# An antibody Fv against an acyl-CoA synthetase from Parvibacter caecicola

An arginine in a target loop, met by a tyrosine and acidic side chains from the antibody, was the most distinctive residue of this site. The target was acyl-CoA synthetase (AMP-forming)/AMP-acid ligase II from Parvibacter caecicola, possibly a single domain of it. All structures and effects on binding were computed, and none was measured.

Target sequence: MTYLEEDAQRHPEKCAVEEESRSCSYGELLQLSRCVGSALAAAGARGRAVMVFMEKGIDALAVMMGALQAGAFYVPVDPHIPAERLTLIAGVLEDPIVVVSEETAGLANEAMGGGFC

Starting Fv: VH: EVQLQQSGPELVKPGASVKISCKASGYTFTDDTINWMKQSPEKSLEWIGEIYLGDSEITDNQKFKAKATLTVDKSSSTAYMQLKSLTSEDSAVYYCARGRLQYWGQGTSVTVSS VL: DIVLTQSPASLAVSLGQRATISCRASESVTKIFILALQWYQQKPGQPPKVLIYADSLLKSGVPARFSGSGSGTDFSLNIHPVEEDDIAMYFCQQNLSVPRTFGGGTKLEIK

Co-folded model of the target and the binder:
């Protein structure tokens, strides 16, 4: 947190994270994490686990940073785990906030019993 | 196991105030919120607000801000909601719930009649 | 405020058939992919009980014949096969933003 904030202030255009299809400057990452943190706070994240059910990358990092800013703690979850294990982990965490990516949202939905969509 | 025990039914006159209690047992009281809901006779549910048990921080529904006051007593693990200036429109079942509305108390019926 | 509109208001289904309850939100209930939609069952004289949280996660102890689906603004609760014990009111509810809001409810009856 502090290290990233210092780099964002001095070198806002400097690349902090690179994925296959996009990259993110230190300034952009900080701004994204603040948006995520505000959304998590509004969703009642304070004092709770935030399950980060997504591949490693810019969005996962922003969610983890945002969770800390909202007064929560994060639990990274391998998006390739079996559906039964996802449900079990969520149960153990007692009322977690679940955050997915576009890629993993379908997997979570399918694991829960194959709805209409 | 999580249990939320609410105070009993209230029969009150218009203009009065009532204070509903919600006592928590079976979990650590300090790291969670207690939420309050109103369920009208027509079965509609409305969220009144929540109070964080660690520091008494309140987030409320603006609709209920003048009607309801939320407090907590850490020593007794009890949250309270006071409803003031009661009218017949306030007759409802009121619920408390832990956290993100996953565990609910049994409800408290409030009847406002002349 | 995020307004949740449930349909239908009441539903009569034969035992063993499928019941589908719709919840439509006035704006997305998914923000930065936070999953914030819950479903409740309420029987007379009882508080609501959570069936589904985080859009589609089944609460521990809830029968697998209940399932939740959807995202964004359109969500569904499915009950298949419908059993006599399922006669109740059903509500959707969002935890994404303040104020927390509920759908108007759907009454399920057996034909």
């Amino acid at each position: 947190m502090t290290y990233l904030e210092e780099d964002a202030q001095r070198h806002p255009e400097k690349c902090a994270v690179e994925e296959e299809s996009r990259s993110c400057s230190y300034g952009e990452l900080l701004q994204l994490s603040r948006c995520v943190g505000s959304a998590l706070a509004a969703a009642g994240a304070r004092g709770r686990a935030v399950m980060v059910f997504m591949e490693k990358g810019i969005d996962a990092l922003a969610v983890m940073m945002g969770a800390l800013q909202a007064g929560a703690f994060y639990v990274p979850v391998d998006p390739h785990i079996p559906a039964e294990r996802l449900t079990l982990i969520a149960g153990v965490l007692e009322d977690p906030i679940v955050v997915v990516s576009e890629e993993t949202a379908g997997l979570a939905n399918e694991a829960m019993g194959g709805g209409f969509c | 196991e999580v249990q939320l025990q609410q105070s009993g039914p209230e029969l009150v006159k218009p203009g009065a105030s009532v204070k509903i209690s919600c006592k928590a047992s079976g979990y650590t009281f300090t790291d969670d919120t207690i939420n309050w809901m109103k369920q009208s006779p027509e079965k509609s549910l409305e969220w009144i607000g929540e109070i964080y048990l660690g520091d008494s921080e309140i987030t409320d529904n603006q609709k209920f801000k003048a009607k309801a006051t939320l407090t907590v007593d850490k020593s007794s693990s009890t949250a309270y909601m006071q409803l003031k200036s009661l009218t017949s429109e306030d007759s409802a079942v009121y619920y408390c719930a832990r956290g993100r509305l996953q565990y609910w108390g049994q409800g408290t019926s409030v009847t406002v009649s002349s | 405020d995020i307004v949740l509109t449930q349909s239908p208001a009441s539903l009569a289904v034969s035992l063993g058939q499928r019941a589908t309850i719709s919840c439509r939100a006035s704006e997305s209930v998914t923000k930065i992919f936070i999953l914030a939609l819950q479903w409740y069952q309420q029987k007379p004289g009882q508080p609501p009980k959570v069936l589904i949280y985080a859009d589609s996660l089944l609460k521990s102890g809830v029968p697998a014949r209940f399932s939740g689906s959807g995202s964004g603004t359109d969500f569904s609760l499915n009950i298949h096969p419908v059993e006599e014990d399922d006669i109740a009111m059903y509500f959707c509810q969002q935890n994404l933003s303040v104020p927390r809001t509920f759908g108007g409810g759907t009454k399920l009856e057996i034909k």

HC and LC mark the antibody's heavy and light chains, each numbered sequentially. The HC faced the charged target residues R46, R48, E94 and D95. The LC lay against the helix bearing target A39 to A43 and made backbone hydrogen bonds to target V98 and V100. Each variant was built on the incumbent, the best design so far.

## HC Y52P, LC I34G and LC L96I

This variant was predicted to bind the target far worse. HC Y52 had rested against target R46 and LC I34 against target A39 and L40, while LC L96 only grazed that helix. The variant could not be placed reliably, so its contacts were unknown. Losing the aromatic ring and the hydrophobic side chain together may have removed too much packing.

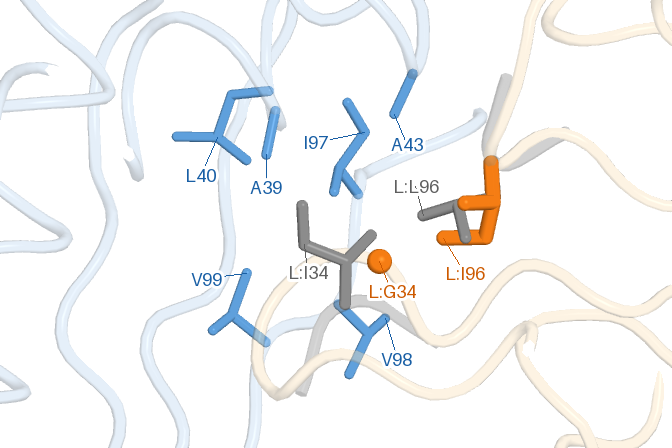
LC I34G and L96I overlaid on the earlier pose near target A39, L40 and A43, with old side chains gray, new ones orange and target residues blue. Here and below, any dashes link polar atoms that lie close in one sampled model; only those that persist from model to model count as bonds in the text.

## HC R100Y, LC L35S and LC N95Y

These mutations gave far weaker predicted binding than the incumbent, and no dependable pose. HC R100 in CDR-H3 had formed a salt bridge with target D95 and a hydrogen bond to the target A43 backbone. Tyrosine lacks that charge, and serine offers little to replace LC L35 against target V98 and V100. LC N95 had been marginal, but no mutation could be blamed individually.

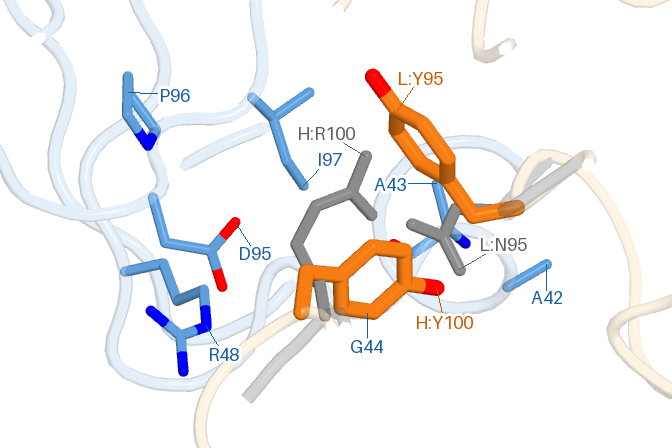
HC R100Y and LC N95Y overlaid on the earlier pose near target A42, A43, D95 and I97.

## LC K31P

LC K31P was an affinity-reducing change in the prediction. The CDR-L1 lysine had leaned on target A39, and the proline variant's position was uncertain. Proline restricts the backbone and may have distorted a loop that carried much of the interface.

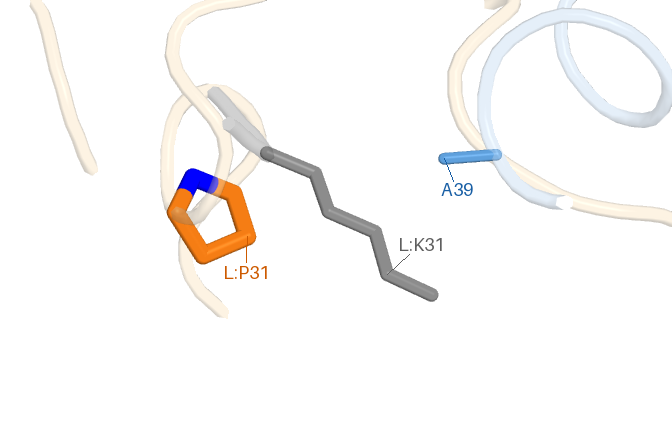
LC K31P beside target A39.

## HC G99Y, LC S56R and LC L96F

This combination seemed to hurt predicted binding. LC S56 in CDR-L2 had sat against target N109 and M112, while HC G99 and LC L96 made only glancing contact. Every replacement was larger, so crowding was plausible, though no trustworthy pose emerged to confirm it.

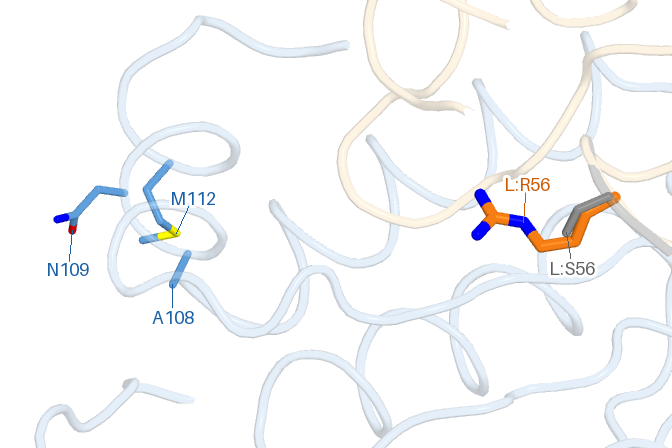
LC S56R beside target A108, N109 and M112.

## HC D55N, LC I34K and LC R100P

The variant was computed to bind far worse, and its placement was unresolved. HC D55N removed the charge that paired with target R46. LC I34K put a charge where isoleucine had met the nonpolar target A39 and L40, and LC R100P removed the arginine that had hydrogen-bonded to the target A42 backbone. Any of these could have contributed.

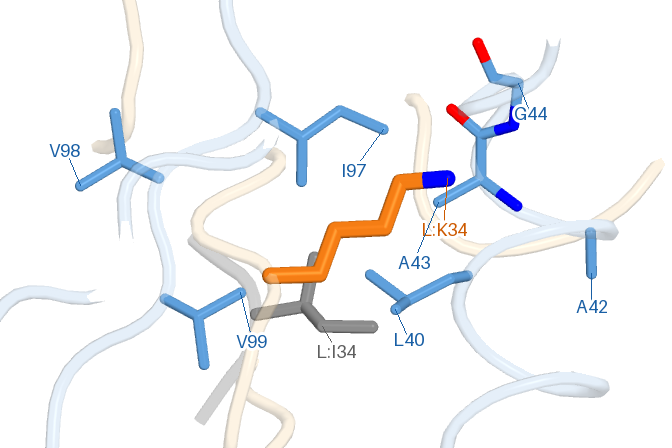
LC I34K overlaid on the earlier pose near target L40, A43 and I97.

## LC R100F

LC R100F was expected to bind far less tightly than the incumbent. No reliable complex was obtained, but phenylalanine's side chain cannot reproduce the hydrogen bond from this CDR-L3 arginine to target A42. Backbone carbonyls near a helix end often lack partners, which may explain the value of a long donor here.

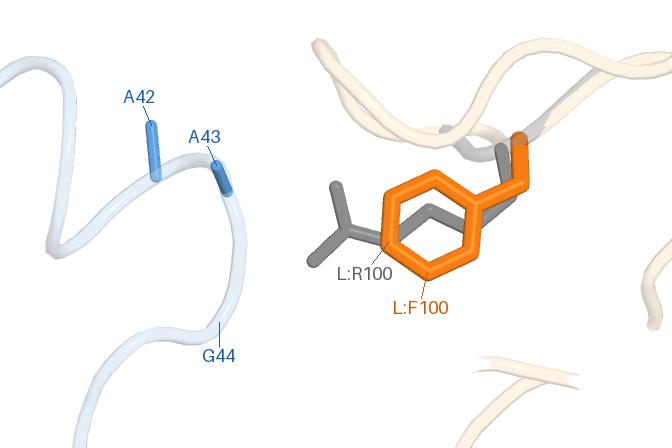
LC R100F beside target A42, A43 and G44.

## HC D32E, HC G99D and LC S56W

Together these were strongly affinity-reducing in the model, with the pose left in doubt. HC D32E kept the charge that paired with target R48 but lengthened its reach. HC G99D added an acid near target D95, and LC S56W put a large ring where serine had met target N109 and M112. Repulsion and crowding were both possible.

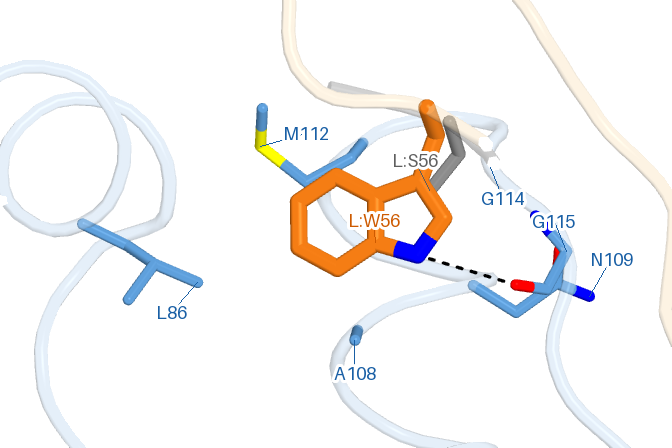
LC S56W near target L86, A108, N109 and M112.

## LC I34L

This mutation appeared to hurt predicted binding severely. Leucine matches isoleucine in size and hydrophobicity but branches farther from the backbone. The fit against target A39 and L40, or the shape of CDR-L1, may have depended on that geometry, although the variant gave no pose firm enough to check.

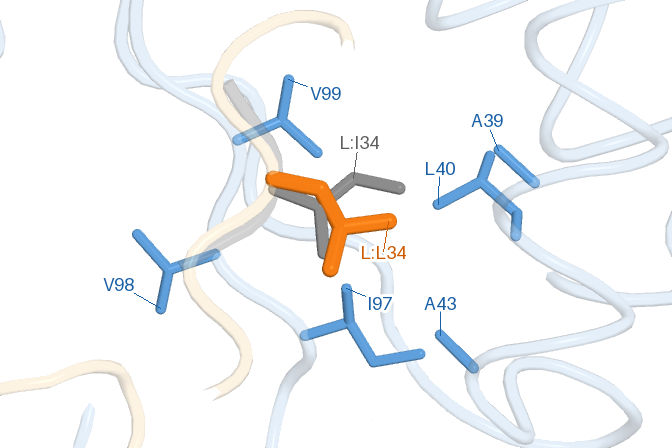
LC I34L near target A39, L40, A43 and I97.

## LC L96Y

The LC L96Y variant was predicted to bind far worse. The CDR-L3 leucine had only brushed target A39, A42 and A43, and the tyrosine variant could not be positioned with confidence. Such light contacts did not explain the loss; the ring may simply have lacked room.

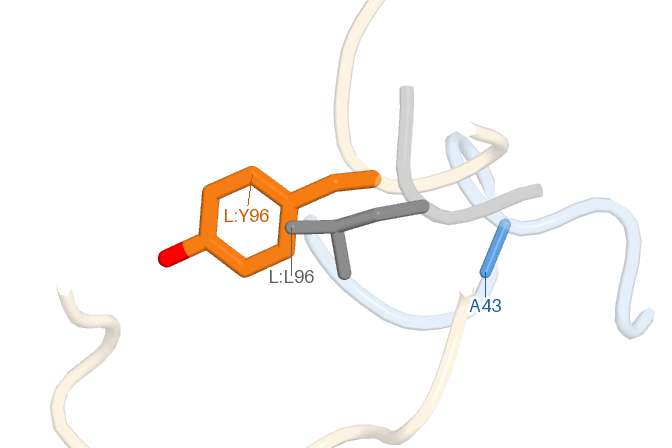
LC L96Y beside target A43.

## HC E57L, LC L35F and LC L57N

Predicted binding was far weaker than the incumbent's, with no settled pose. HC E57L gave up a salt bridge to target R46, and LC L57N made a contact with target M112 polar. LC L35F added bulk at a residue that had hydrogen-bonded to target V98 through its backbone. Their effects could not be separated.

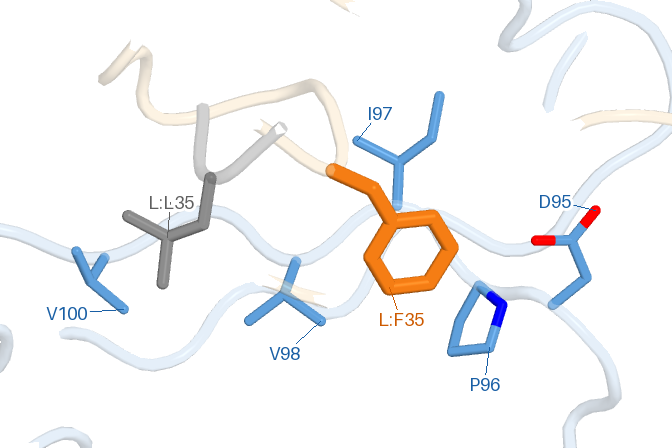
LC L35F overlaid on the earlier pose near target I97, V98 and V100.

## LC Y53H

LC Y53H was an affinity-enhancing change in the prediction and became the incumbent. This framework tyrosine had skimmed target A90 and G91. Histidine kept only the light touch on A90, and LC S56 lost its contact with target M112. The contacts did not account for the gain, though a smaller ring may have been easier to accommodate.

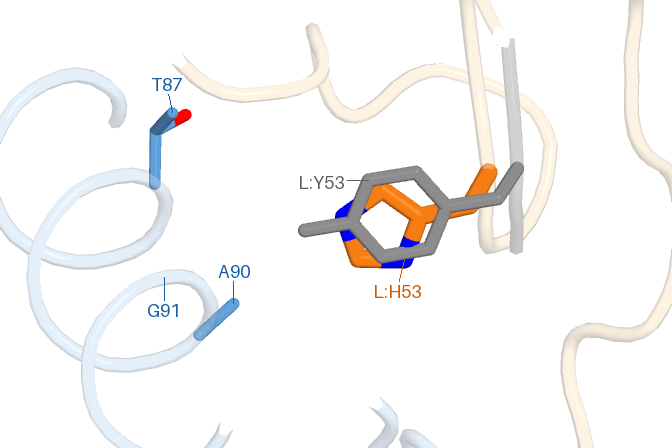
LC Y53H near target T87, A90 and G91.

## HC L53F, LC D55N and LC L96I

These mutations seemed not to matter for predicted binding and were not kept. Neither HC 53 nor LC 55 had a consistent target contact before or after. LC I96 grazed target A42 and A43 just as leucine had, suggesting that a similarly sized aliphatic residue was tolerable there.

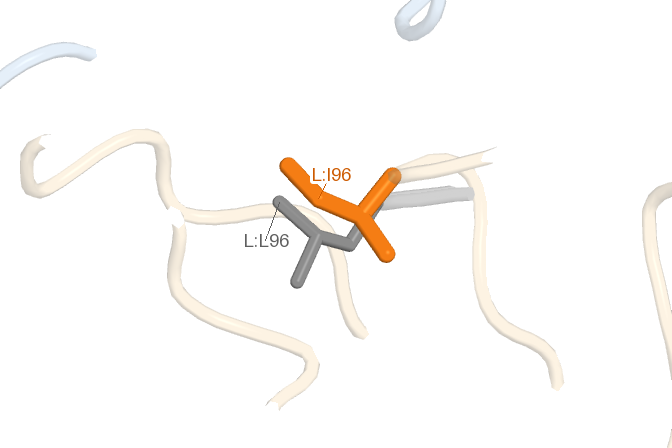
LC L96I, with no target residue close enough to be drawn.

## HC T33A, HC Y52F and HC Q102M

This variant was modelled to bind better and replaced the incumbent. Each position kept its partner: HC A33 lightly touched target R48, HC F52 lay against target R46, and HC M102 against target D95. LC H53 also gained packing with target P96. All the mutations removed polar groups, perhaps lowering the cost of shedding water, but none was tested alone.

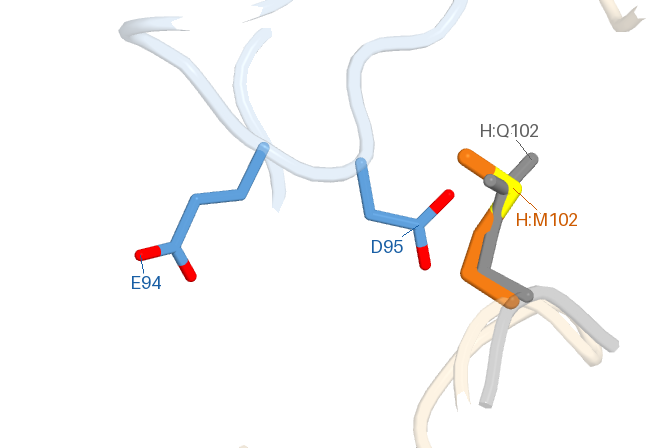
HC Q102M beside target E94 and D95.

## HC Y27F, LC F33N and LC R100H

The variant was predicted to bind less tightly than the incumbent. LC F33 had spread over target V100, S101, E102, M112 and F116. Asparagine kept the backbone pairing with V100 and added a hydrogen bond there, but its packing shrank to V100 alone. LC H100 lost the hydrogen bond to target A42 and the packing with A43, and HC F27 lost a faint contact with target E94. The added bond apparently did not offset the combined losses.

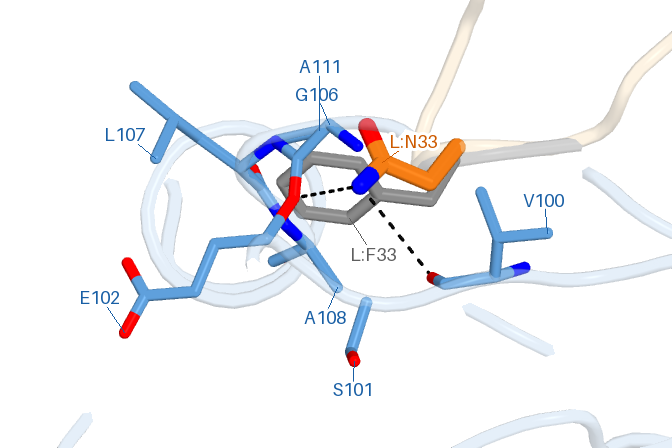
LC F33N near target V100, S101 and E102.

## HC F52S, HC D55W and LC L58R

This set sharply reduced computed affinity. HC S52 scarcely reached target R46, HC W55 replaced a salt bridge to it with packing, and the salt bridge from HC D31 to R46 also disappeared. LC R58 traded a slight contact with target T87 for a hydrogen bond to the target G113 backbone, and LC L57 gained contact with target A90. Dismantling the surroundings of R46 probably outweighed those additions.

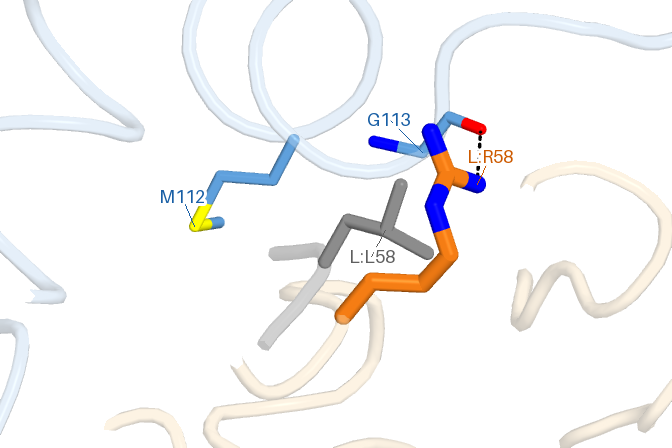
LC L58R beside target M112 and G113.

## HC L53F, LC I32G and LC D55N

These mutations seemed to help predicted binding and were carried forward. LC I32 had pressed against target V36, A39 and F116, whereas glycine only brushed target V99 and V100. HC F53 and LC N55 again made no lasting target contact. Their earlier neutral showing pointed toward LC I32G, but that test included LC L96I and used a different incumbent. Lost packing did not explain a gain; glycine may have let CDR-L1 settle more comfortably.

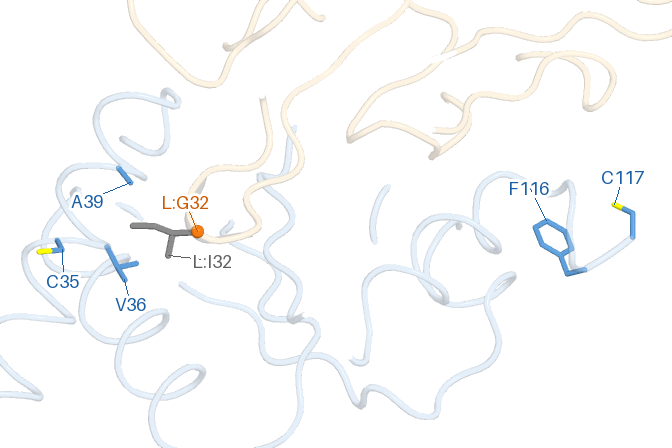
LC I32G near target V36, A39 and F116.

## The resulting design

The best design carried HC T33A, Y52F, L53F and Q102M with LC I32G, Y53H and D55N. It was predicted to bind far better than the start, with moderate confidence in its interface.

Final Fv: VH: EVQLQQSGPELVKPGASVKISCKASGYTFTDDAINWMKQSPEKSLEWIGEIFFGDSEITDNQKFKAKATLTVDKSSSTAYMQLKSLTSEDSAVYYCARGRLMYWGQGTSVTVSS VL: DIVLTQSPASLAVSLGQRATISCRASESVTKGFILALQWYQQKPGQPPKVLIHANSLLKSGVPARFSGSGSGTDFSLNIHPVEEDDIAMYFCQQNLSVPRTFGGGTKLEIK

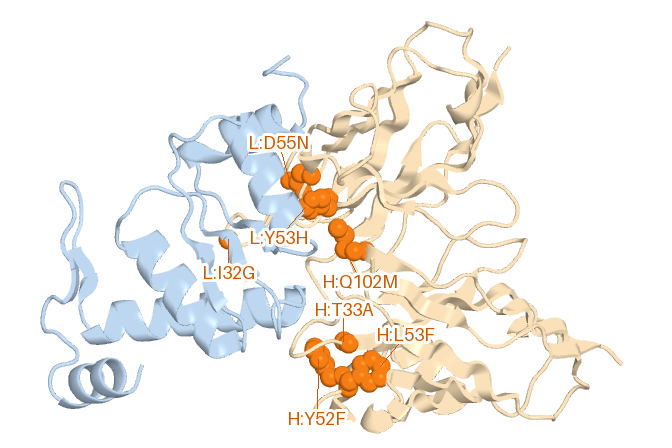
The final complex, with the target pale blue, the binder pale orange and side chains that differ from the start as orange spheres.

## What the predictions favored at this site

On the charged side, the predictions favored acids at HC 31 and 55 and an aromatic ring at HC 52 around target R46, with HC D32 opposite target R48. HC R100 paired with target D95 and bonded to the backbone of target A43 and P96, while HC M102 also rested against D95. These preferences came from contacts and combined mutations, so each remained tentative.

On the nonpolar side, they favored LC F33 and L35, whose backbones paired with target V100 and V98 while their side chains supplied packing. Small LC A54 and S56 lay against target V98 and N109, respectively. Single mutations gave the clearest support to isoleucine at LC 34 against target A39 and L40, arginine at LC 100 for the target A42 backbone, and histidine over tyrosine at LC 53.

The predictions argued against proline at LC 31, leucine at LC 34, phenylalanine at LC 100 and tyrosine at LC 96. Less directly, they discouraged bulk at LC 56 and stripping acids from around target R46. They favored preserving the salt bridges and backbone pairing while trying smaller or less polar residues nearby.